# Antibody mutations at the surface of a putative Nonomuraea transcriptional regulator

Target, a putative transcriptional regulator from Nonomuraea: MSSDQPEPVVPRWTFLTHHARVLLEIARDPEARVRDVAAGIGITERTVQTIVKDLHEAGYLTRERIGRRNHYKLNPDQHFRYPTEADMPVRRLIDMFAERDLHNSP

Starting antibody Fv: VH: EVQLVESGGDLVKPGGSLKLSCAASGFTFSSYAMSWVRQTPDKRLEWVATITSRGGETYYPDTVKGRFTISRDNAKNTLYLQMSSLKSEDTAMYYCTRNIGGSLMWGIQFEYWGQGTSVTVSS VL: NIMMTQSPSSLAVSAGEKVTMNCKSSQSLQSKYISKYLLAWYQQKPGQSPKLLIYWASTRLSGVPDRFTGSGSGTDFTLTISSVQTEDLAVYYCHQSVDPPSLTFGGGTKLEIK

Computed backbone of the complex, before any changes:
Amino acid sequence: MSSDQPEPVVPRWTFLTHHARVLLEIARDPEARVRDVAAGIGITERTVQTIVKDLHEAGYLTRERIGRRNHYKLNPDQHFRYPTEADMPVRRLIDMFAERDLHNSP
Amino acid sequence: EVQLVESGGDLVKPGGSLKLSCAASGFTFSSYAMSWVRQTPDKRLEWVATITSRGGETYYPDTVKGRFTISRDNAKNTLYLQMSSLKSEDTAMYYCTRNIGGSLMWGIQFEYWGQGTSVTVSS
Amino acid sequence: NIMMTQSPSSLAVSAGEKVTMNCKSSQSLQSKYISKYLLAWYQQKPGQSPKLLIYWASTRLSGVPDRFTGSGSGTDFTLTISSVQTEDLAVYYCHQSVDPPSLTFGGGTKLEIK
């Protein structure tokens, strides 16, 4: 119910890294500004920029600037990096959230 | 309640120009991709143009590319279609549509449709 | 360009009967981003704008009655109405959105109620 509840406590650990969260935010809105991604996750713009650079260098996305906005294209056929899941494409992660992300407008 | 209201349809001569508008309400306009879809007199549906939620990309079929320009003004919650070099085959009912989601990666599904605005191109 | 072929072009059935209509594409409609087919079904009743019924080949939009079922994969897709109601009189269109600018509709299937 509606309330004046305090800010939620951030858990000590979570199943997803911020790299996964940034990838998923970009899947939701490939025209997102760095500011918007940062606000949505609750991390700094500098951190988002570092993560986007990591994702680009690893081949998960490409970026171009159109005017004052970034435009991203994802490569879902790139595999996870850690050995236990390296045989799976990152498409599996995107699939997990697709229905929620479709219905959860930014 | 989501509403899409098209306007600007008219009778024009071949080679003429026309600008259609679509007033949107009941949702966060800047969060959705928007499209124009037309229905020709023989009842066939044709996709005409799509614009991303923030206007960074536009897409057109070859049949209208170079002649039509889709645009949006997110401050005014309005979608536009500027049509030029009109041909008789552009005669149709033009619908404003909202995509089901914000990302084109999920496909382009026309979830909400306006009532349409009629464009007739004849001599 | 992906061609979309619907069959039959028209049919007439009695209320309560099961109806099946088909949509065939010239290429696979598998999304390159998610594990879904980018095939949708639209209903257009006389005098009305089209209405989305089903997306991702088989996902029913909220509010669409359970009698409407989408199925199929690859290039072959089916819309089934398990027990047709009189208000189902409409033209039904399939549509693919695999990759812009290749977004195309089928020619439609007209459903009449005897």
């Amino acid at each position: 119910m509606s309330s004046d509840q305090p800010e939620p406590v951030v858990p000590r650990w979570t199943f997803l890294t911020h790299h996964a969260r940034v990838l998923l935010e970009i899947a939701r809105d490939p025209e997102a500004r760095v500011r918007d991604v940062a606000a949505g996750i609750g991390i700094t713009e500098r951190t988002v920029q570092t993560i986007v650079k990591d994702l680009h260098e690893a081949g998960y996305l490409t970026r171009e600037r159109i005017g004052r906005r970034n435009h991203y294209k994802l490569n879902p056929d790139q595999h996870f990096r850690y050995p236990t899941e390296a045989d799976m494409p990152v498409r599996r992660l995107i699939d997990m959230f697709a229905e929620r992300d479709l219905h959860n407008s930014p | 309640e989501v509403q899409l209201v098209e306007s600007g349809g008219d009778l024009v001569k071949p080679g003429g120009s026309l600008k259609l508008s679509c007033a949107a309400s009941g949702f966060t306009f800047s969060s959705y991709a928007m499209s124009w879809v037309r229905q020709t007199p023989d009842k066939r549906l044709e996709w005409v143009a799509t614009i991303t939620s923030r206007g960074g990309e536009t897409y057109y079929p070859d049949t209208v590319k170079g002649r039509f320009t889709i645009s949006r003004d997110n401050a005014k919650n309005t979608l536009y279609l500027q049509m030029s070099s009109l041909k008789s085959e552009d005669t149709a009912m033009y619908y404003c549509t909202r995509n089901i989601g914000g990302s084109l990666m999920w496909g382009i599904q026309f979830e909400y449709w306006g009532q349409g605005t009629s464009v007739t191109v004849s001599s | 360009n992906i061609m979309m072929t619907q069959s039959p072009s028209s049919l007439a059935v009695s209320a309560g009967e099961k109806v099946t209509m088909n949509c065939k594409s010239s290429q696979s409609l598998q999304s390159k981003y998610i594990s879904k087919y980018l095939l949708a079904w639209y209903q257009q009743k006389p005098g009305q704008s089209p209405k989305l019924l089903i997306y991702w080949a088989s996902t029913r939009l909220s509010g669409v009655p359970d009698r409407f079922t989408g199925s199929g994969s690859g290039t072959d897709f089916t819309l089934t109405i398990s027990s047709v109601q009189t208000e189902d009189l409409a033209v039904y269109y399939c549509h693919q959105s695999v990759d812009p600018p290749s977004l195309t509709f089928g020619g439609g299937t007209k459903l009449e109620i005897k």

The site comprised a helix carrying Ala27 and Arg28, the following loop through Glu31, a patch around Leu74 and Pro76, and a helical stretch from Arg91 to His103. Antibody residues are marked HC (heavy chain) or LC (light chain) and numbered sequentially along each chain; unmarked residues belong to the target. All structures and binding outcomes came from computation, not experiment. Each candidate was built on and compared with the reference, the best design up to that point.

## 1. HC G101S + LC Y33F + LC Y55L

HC Gly101 in CDR-H3 grazed Leu102, against which the framework residue LC Tyr55 rested. LC Tyr33 in CDR-L1 lay on Pro76, its backbone hydrogen-bonded to Arg91.

The candidate was predicted to bind worse. It gave no reliable pose, and the three mutations could not be separated, although two altered the surroundings of Leu102.

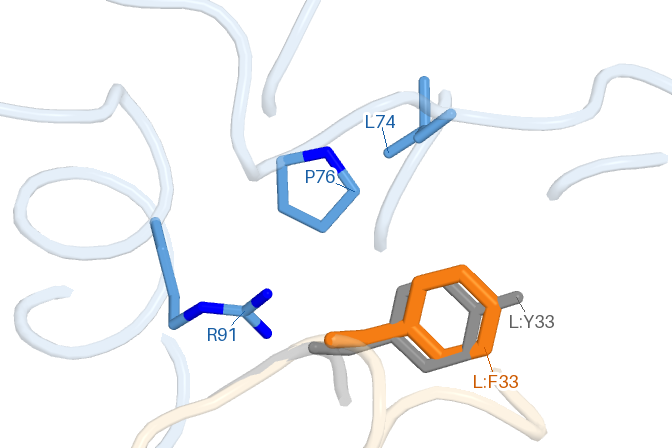
LC Y33F near Leu74, Pro76 and Arg91, with the old side chain gray, the new one orange and target residues blue. Dashes in these pictures mark polar contacts in a single prediction; the text follows the consensus of the predictions, so the two can differ.

## 2. HC G102R + LC Y33L

HC Gly102 in CDR-H3 made marginal contact with Arg28, while LC Tyr33 touched Pro76 and Arg91.

This pair was predicted to bind better and became the reference. LC Leu33 kept the old contacts and added Leu74 and Ile94, whereas HC Arg102 only skimmed Arg28, Asp29 and Asn104. Nearby, LC Ile34 gained packing against Ala98. A branched aliphatic side chain may have fitted the hydrophobic patch better than tyrosine, but neither mutation was tested alone.

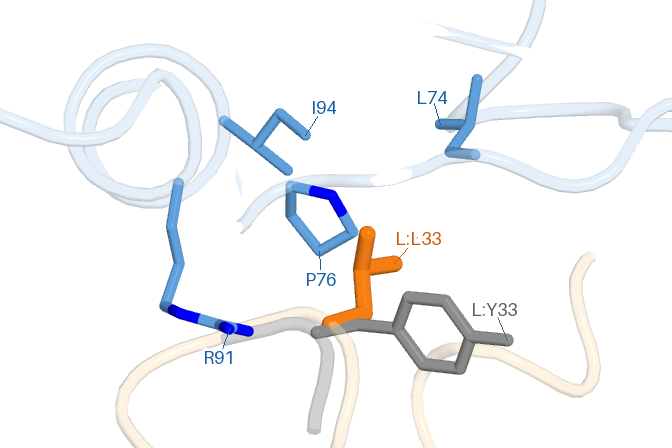
LC Y33L with Leu74, Pro76, Arg91 and Ile94.

## 3. HC G56Y + LC S35Q + LC Y55N

HC Gly56 in CDR-H2 brushed Glu31 and Ile66. LC Ser35 in CDR-L1 hydrogen-bonded to Asp95 through backbone and side chain, and LC Tyr55 touched Leu102 and bonded to His103.

Predicted binding was far worse, with no dependable pose. Crowding at HC 56, disturbed bonding to Asp95 or loss of the ring beside Leu102 could each have contributed.

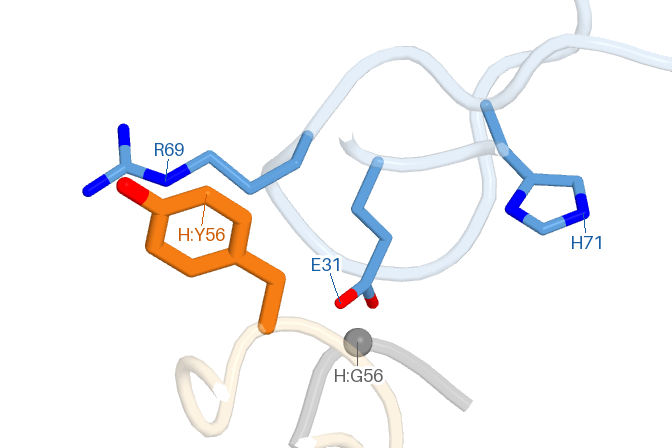
HC G56Y with Glu31, Arg69 and His71.

## 4. LC I34V

LC Ile34 in CDR-L1 sat against Ala98.

With valine, the antibody was predicted to bind about equally well, and the reference was retained. The shorter side chain only lightly touched Arg91, Ile94, Asp95 and Ala98, suggesting that close packing here contributed little.

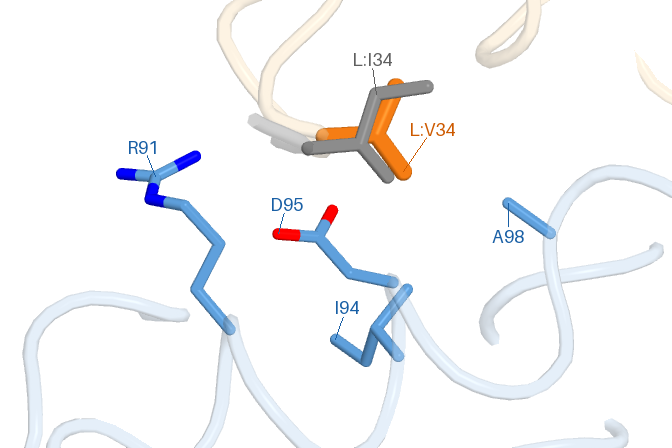
LC I34V beside Arg91, Ile94, Asp95 and Ala98.

## 5. HC M105Y

HC Met105 in CDR-H3 lay against Pro30 and Leu74.

The tyrosine candidate was predicted to bind worse and could not be placed with confidence. A rigid ring may have been too bulky for a space that flexible methionine could occupy.

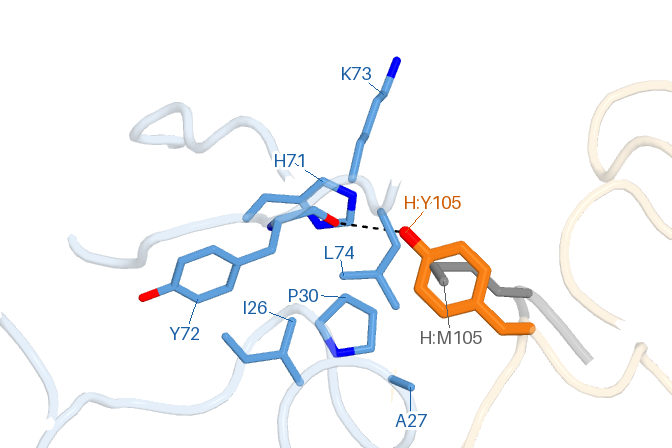
HC M105Y amid Ile26, Ala27, Pro30 and His71 to Leu74.

## 6. HC M105S

Serine next replaced the same methionine, the contact for Pro30 and Leu74.

This candidate was predicted to bind far better and became the reference. HC Ser105 traded that packing for a hydrogen bond to the Ala27 backbone. HC Ser103 now packed against Arg28 and bonded to its backbone, while HC Trp106 exchanged a bond to Ala27 for one to Asp101. A small polar residue probably let CDR-H3 settle against the helix, consistent with the result for tyrosine.

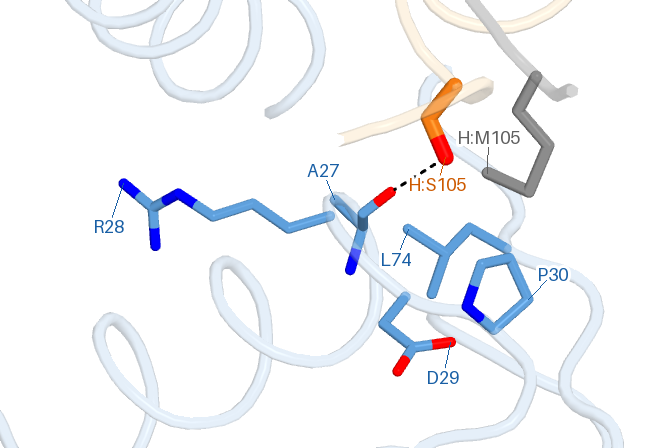
HC M105S with Ala27, Arg28, Asp29, Pro30 and Leu74.

## 7. HC R54N + LC S35L

HC Arg54 in CDR-H2 formed salt bridges with Asp29 and Asp36, and LC Ser35 hydrogen-bonded to Asp95.

Together, the mutations were predicted to bind worse. HC Asn54 made no persistent contact. LC Leu35 packed against Arg91 and Asp95 and kept the backbone bond, but lacked the hydroxyl. The added packing apparently did not repay the lost polar interactions, though which loss mattered was unresolved.

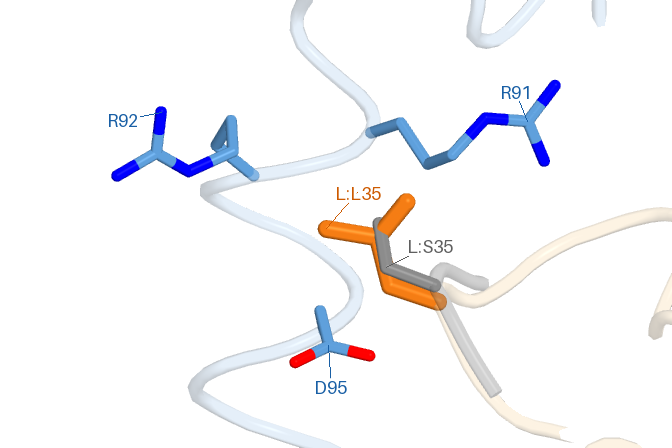
LC S35L beside Arg91, Arg92 and Asp95.

## 8. HC R54G + HC S105V + LC L33R

HC Arg54 paired with Asp29 and Asp36, and HC Ser105 bonded to the Ala27 backbone. LC Leu33 lay among Leu74, Pro76 and Ile94, its backbone bonded to Arg91.

The resulting antibody was predicted to bind far worse, and no credible pose emerged. It had lost a charge and a hydroxyl and carried arginine at a hydrophobic patch near Arg91; any of these might have been responsible.

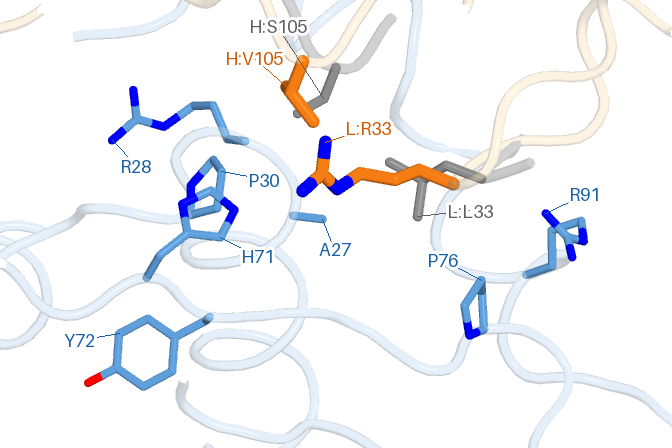
LC L33R and HC S105V with Ala27, Arg28, Pro30, His71, Tyr72, Pro76 and Arg91.

## 9. LC W56H

LC Trp56 in CDR-L2 covered Ala98, Glu99 and Leu102.

The histidine variant was predicted to bind worse. Its ring scarcely reached Leu102, and packing was also lost between HC Ile100 and Leu102, LC Ile34 and Ala98, and LC Lys36 and Glu99. The smaller, more polar ring was probably unable to span this helical face.

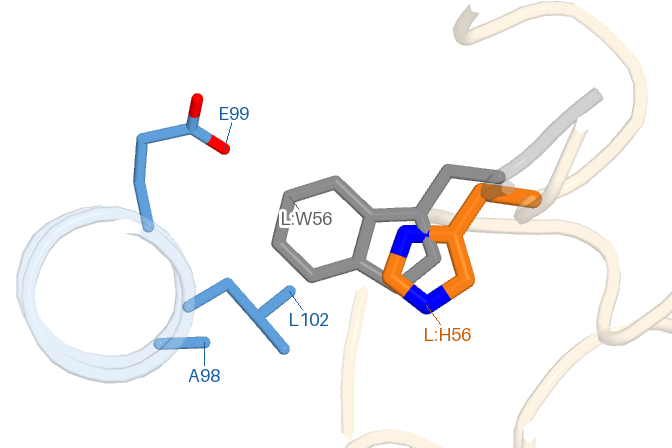
LC W56H facing Ala98, Glu99 and Leu102.

## 10. HC S103G + LC S31L + LC Y55D

HC Ser103 packed against Arg28 and bonded to its backbone. LC Ser31 in CDR-L1 grazed Arg91, and LC Tyr55 rested on Leu102.

Far worse binding was predicted, without a trustworthy pose. Removing the hydroxyl at HC 103 and placing a carboxylate beside Leu102 were plausible causes, but no mutation was isolated.

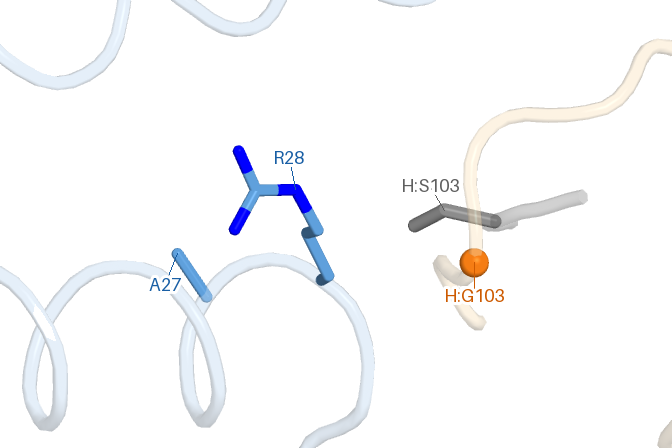
HC S103G near Ala27 and Arg28, with the variant laid onto the earlier design's pose.

## 11. HC I100Q + HC S105Y + LC S35R

HC Ile100 in CDR-H3 contacted Leu102, while HC Ser105 bonded to the Ala27 backbone and LC Ser35 to Asp95.

This combination was predicted to bind far worse, and its placement was uncertain. Tyrosine at HC 105 had already been unfavorable in candidate 5, although the polar substitution beside Leu102 and the long arginine at LC 35 may have added to the penalty.

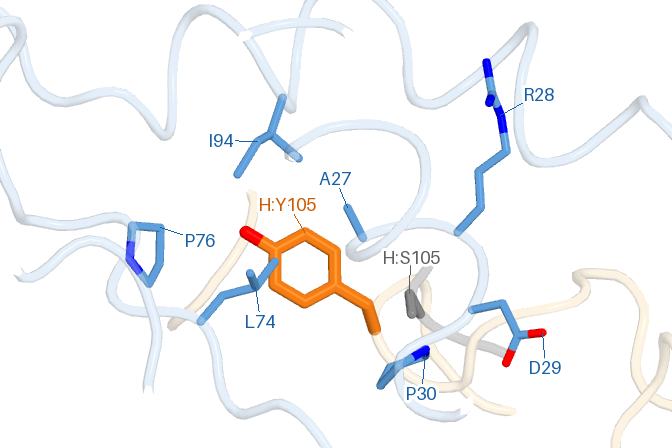
HC S105Y with Ala27 to Pro30, Leu74, Pro76 and Ile94.

## 12. LC Y55R

LC Tyr55, which lay against Leu102, was here mutated alone.

With arginine, the antibody was predicted to bind far worse. LC Arg55 still touched Leu102, but HC Ile100 and HC Trp106 no longer packed against it. The tyrosine ring therefore seemed to support a hydrophobic cluster, an inference compatible with the earlier candidates carrying leucine, asparagine or aspartate here.

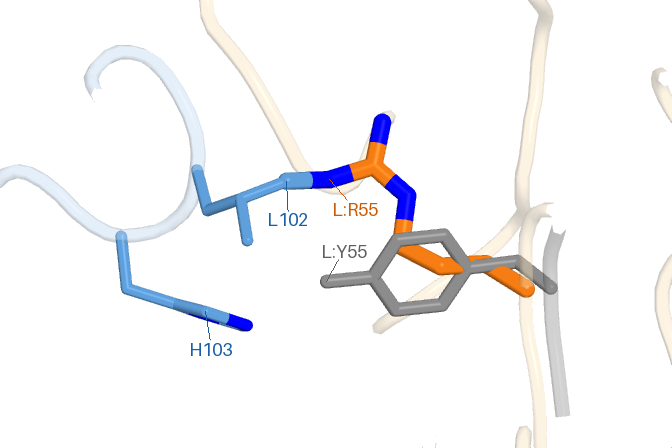
LC Y55R beside Leu102 and His103.

## 13. HC E57H + LC K32F + LC Y37N

HC Glu57 in CDR-H2 bonded to His71 and, through its backbone, to Glu31, whose like charge lay close by. In CDR-L1, the LC Lys32 backbone bonded to Arg91, and LC Tyr37 had no stable target contact.

The candidate was predicted to bind better and became the reference. HC His57 packed against and hydrogen-bonded to Glu31. LC Phe32 kept the Arg91 bond and took over Pro76 from LC Leu33, while LC Asn37 made no lasting contact. Relief of charge repulsion and new aromatic packing were both plausible explanations, and their shares remained unknown.

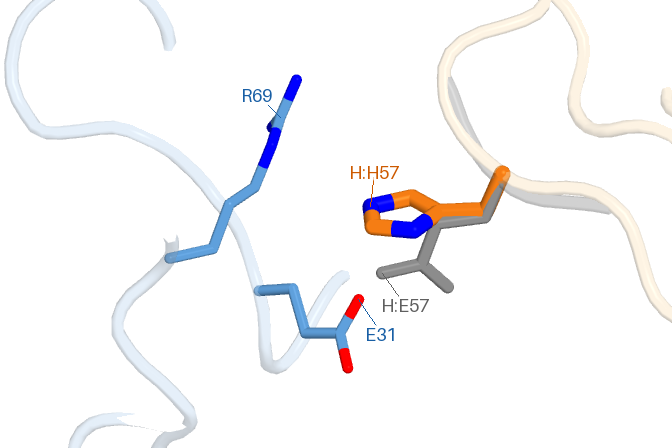
HC E57H with Glu31 and Arg69, with the old binder laid onto the new pose.

## 14. HC G101F

HC Gly101 made only glancing contact with Leu102.

Phenylalanine led to a design predicted to bind far worse. The new ring packed against Leu102, but HC Trp106 and LC Trp56 both lost that contact. Added bulk apparently displaced more useful partners.

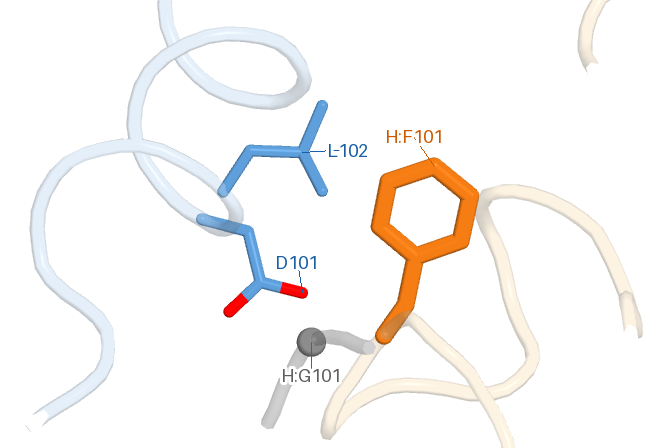
HC G101F beside Asp101 and Leu102.

## The resulting design and the preferences of the site

Candidate 13 was the best design overall, with a confidently modelled interface, and was predicted to bind far better than the start. It carried HC E57H + HC G102R + HC M105S + LC K32F + LC Y33L + LC Y37N.

Final sequence: VH: EVQLVESGGDLVKPGGSLKLSCAASGFTFSSYAMSWVRQTPDKRLEWVATITSRGGHTYYPDTVKGRFTISRDNAKNTLYLQMSSLKSEDTAMYYCTRNIGRSLSWGIQFEYWGQGTSVTVSS VL: NIMMTQSPSSLAVSAGEKVTMNCKSSQSLQSFLISKNLLAWYQQKPGQSPKLLIYWASTRLSGVPDRFTGSGSGTDFTLTISSVQTEDLAVYYCHQSVDPPSLTFGGGTKLEIK

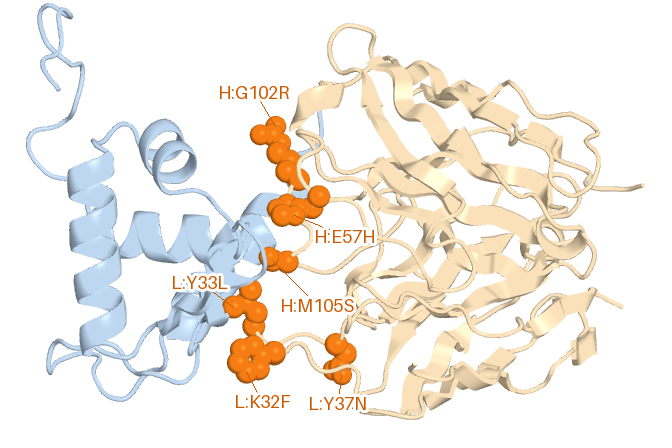
The final complex, with the target pale blue, the binder pale orange and side chains differing from the start as orange spheres.

The predictions favored a hydrophobic enclosure of Leu102 by HC Ile100, HC Trp106, LC Tyr55 and LC Trp56, with glycine leaving room at HC 101. HC Trp106, never mutated, also bridged to Ala27 and Arg28. The backbone of those target residues suited small hydrogen-bonding side chains, most clearly serine at HC 105 and probably also at HC 103.

Evidence from combined mutations more tentatively favored nonpolar residues at LC 32 and LC 33 over Leu74, Pro76 and Ile94, serine at LC 35 facing Asp95, histidine at HC 57 beside Glu31, and retention of HC Arg54. LC 34 accepted either isoleucine or valine. The predictions argued against bulk at HC 101 or HC 105, charge at LC 55, a smaller polar ring at LC 56, and new contacts that displaced the existing partners of Leu102.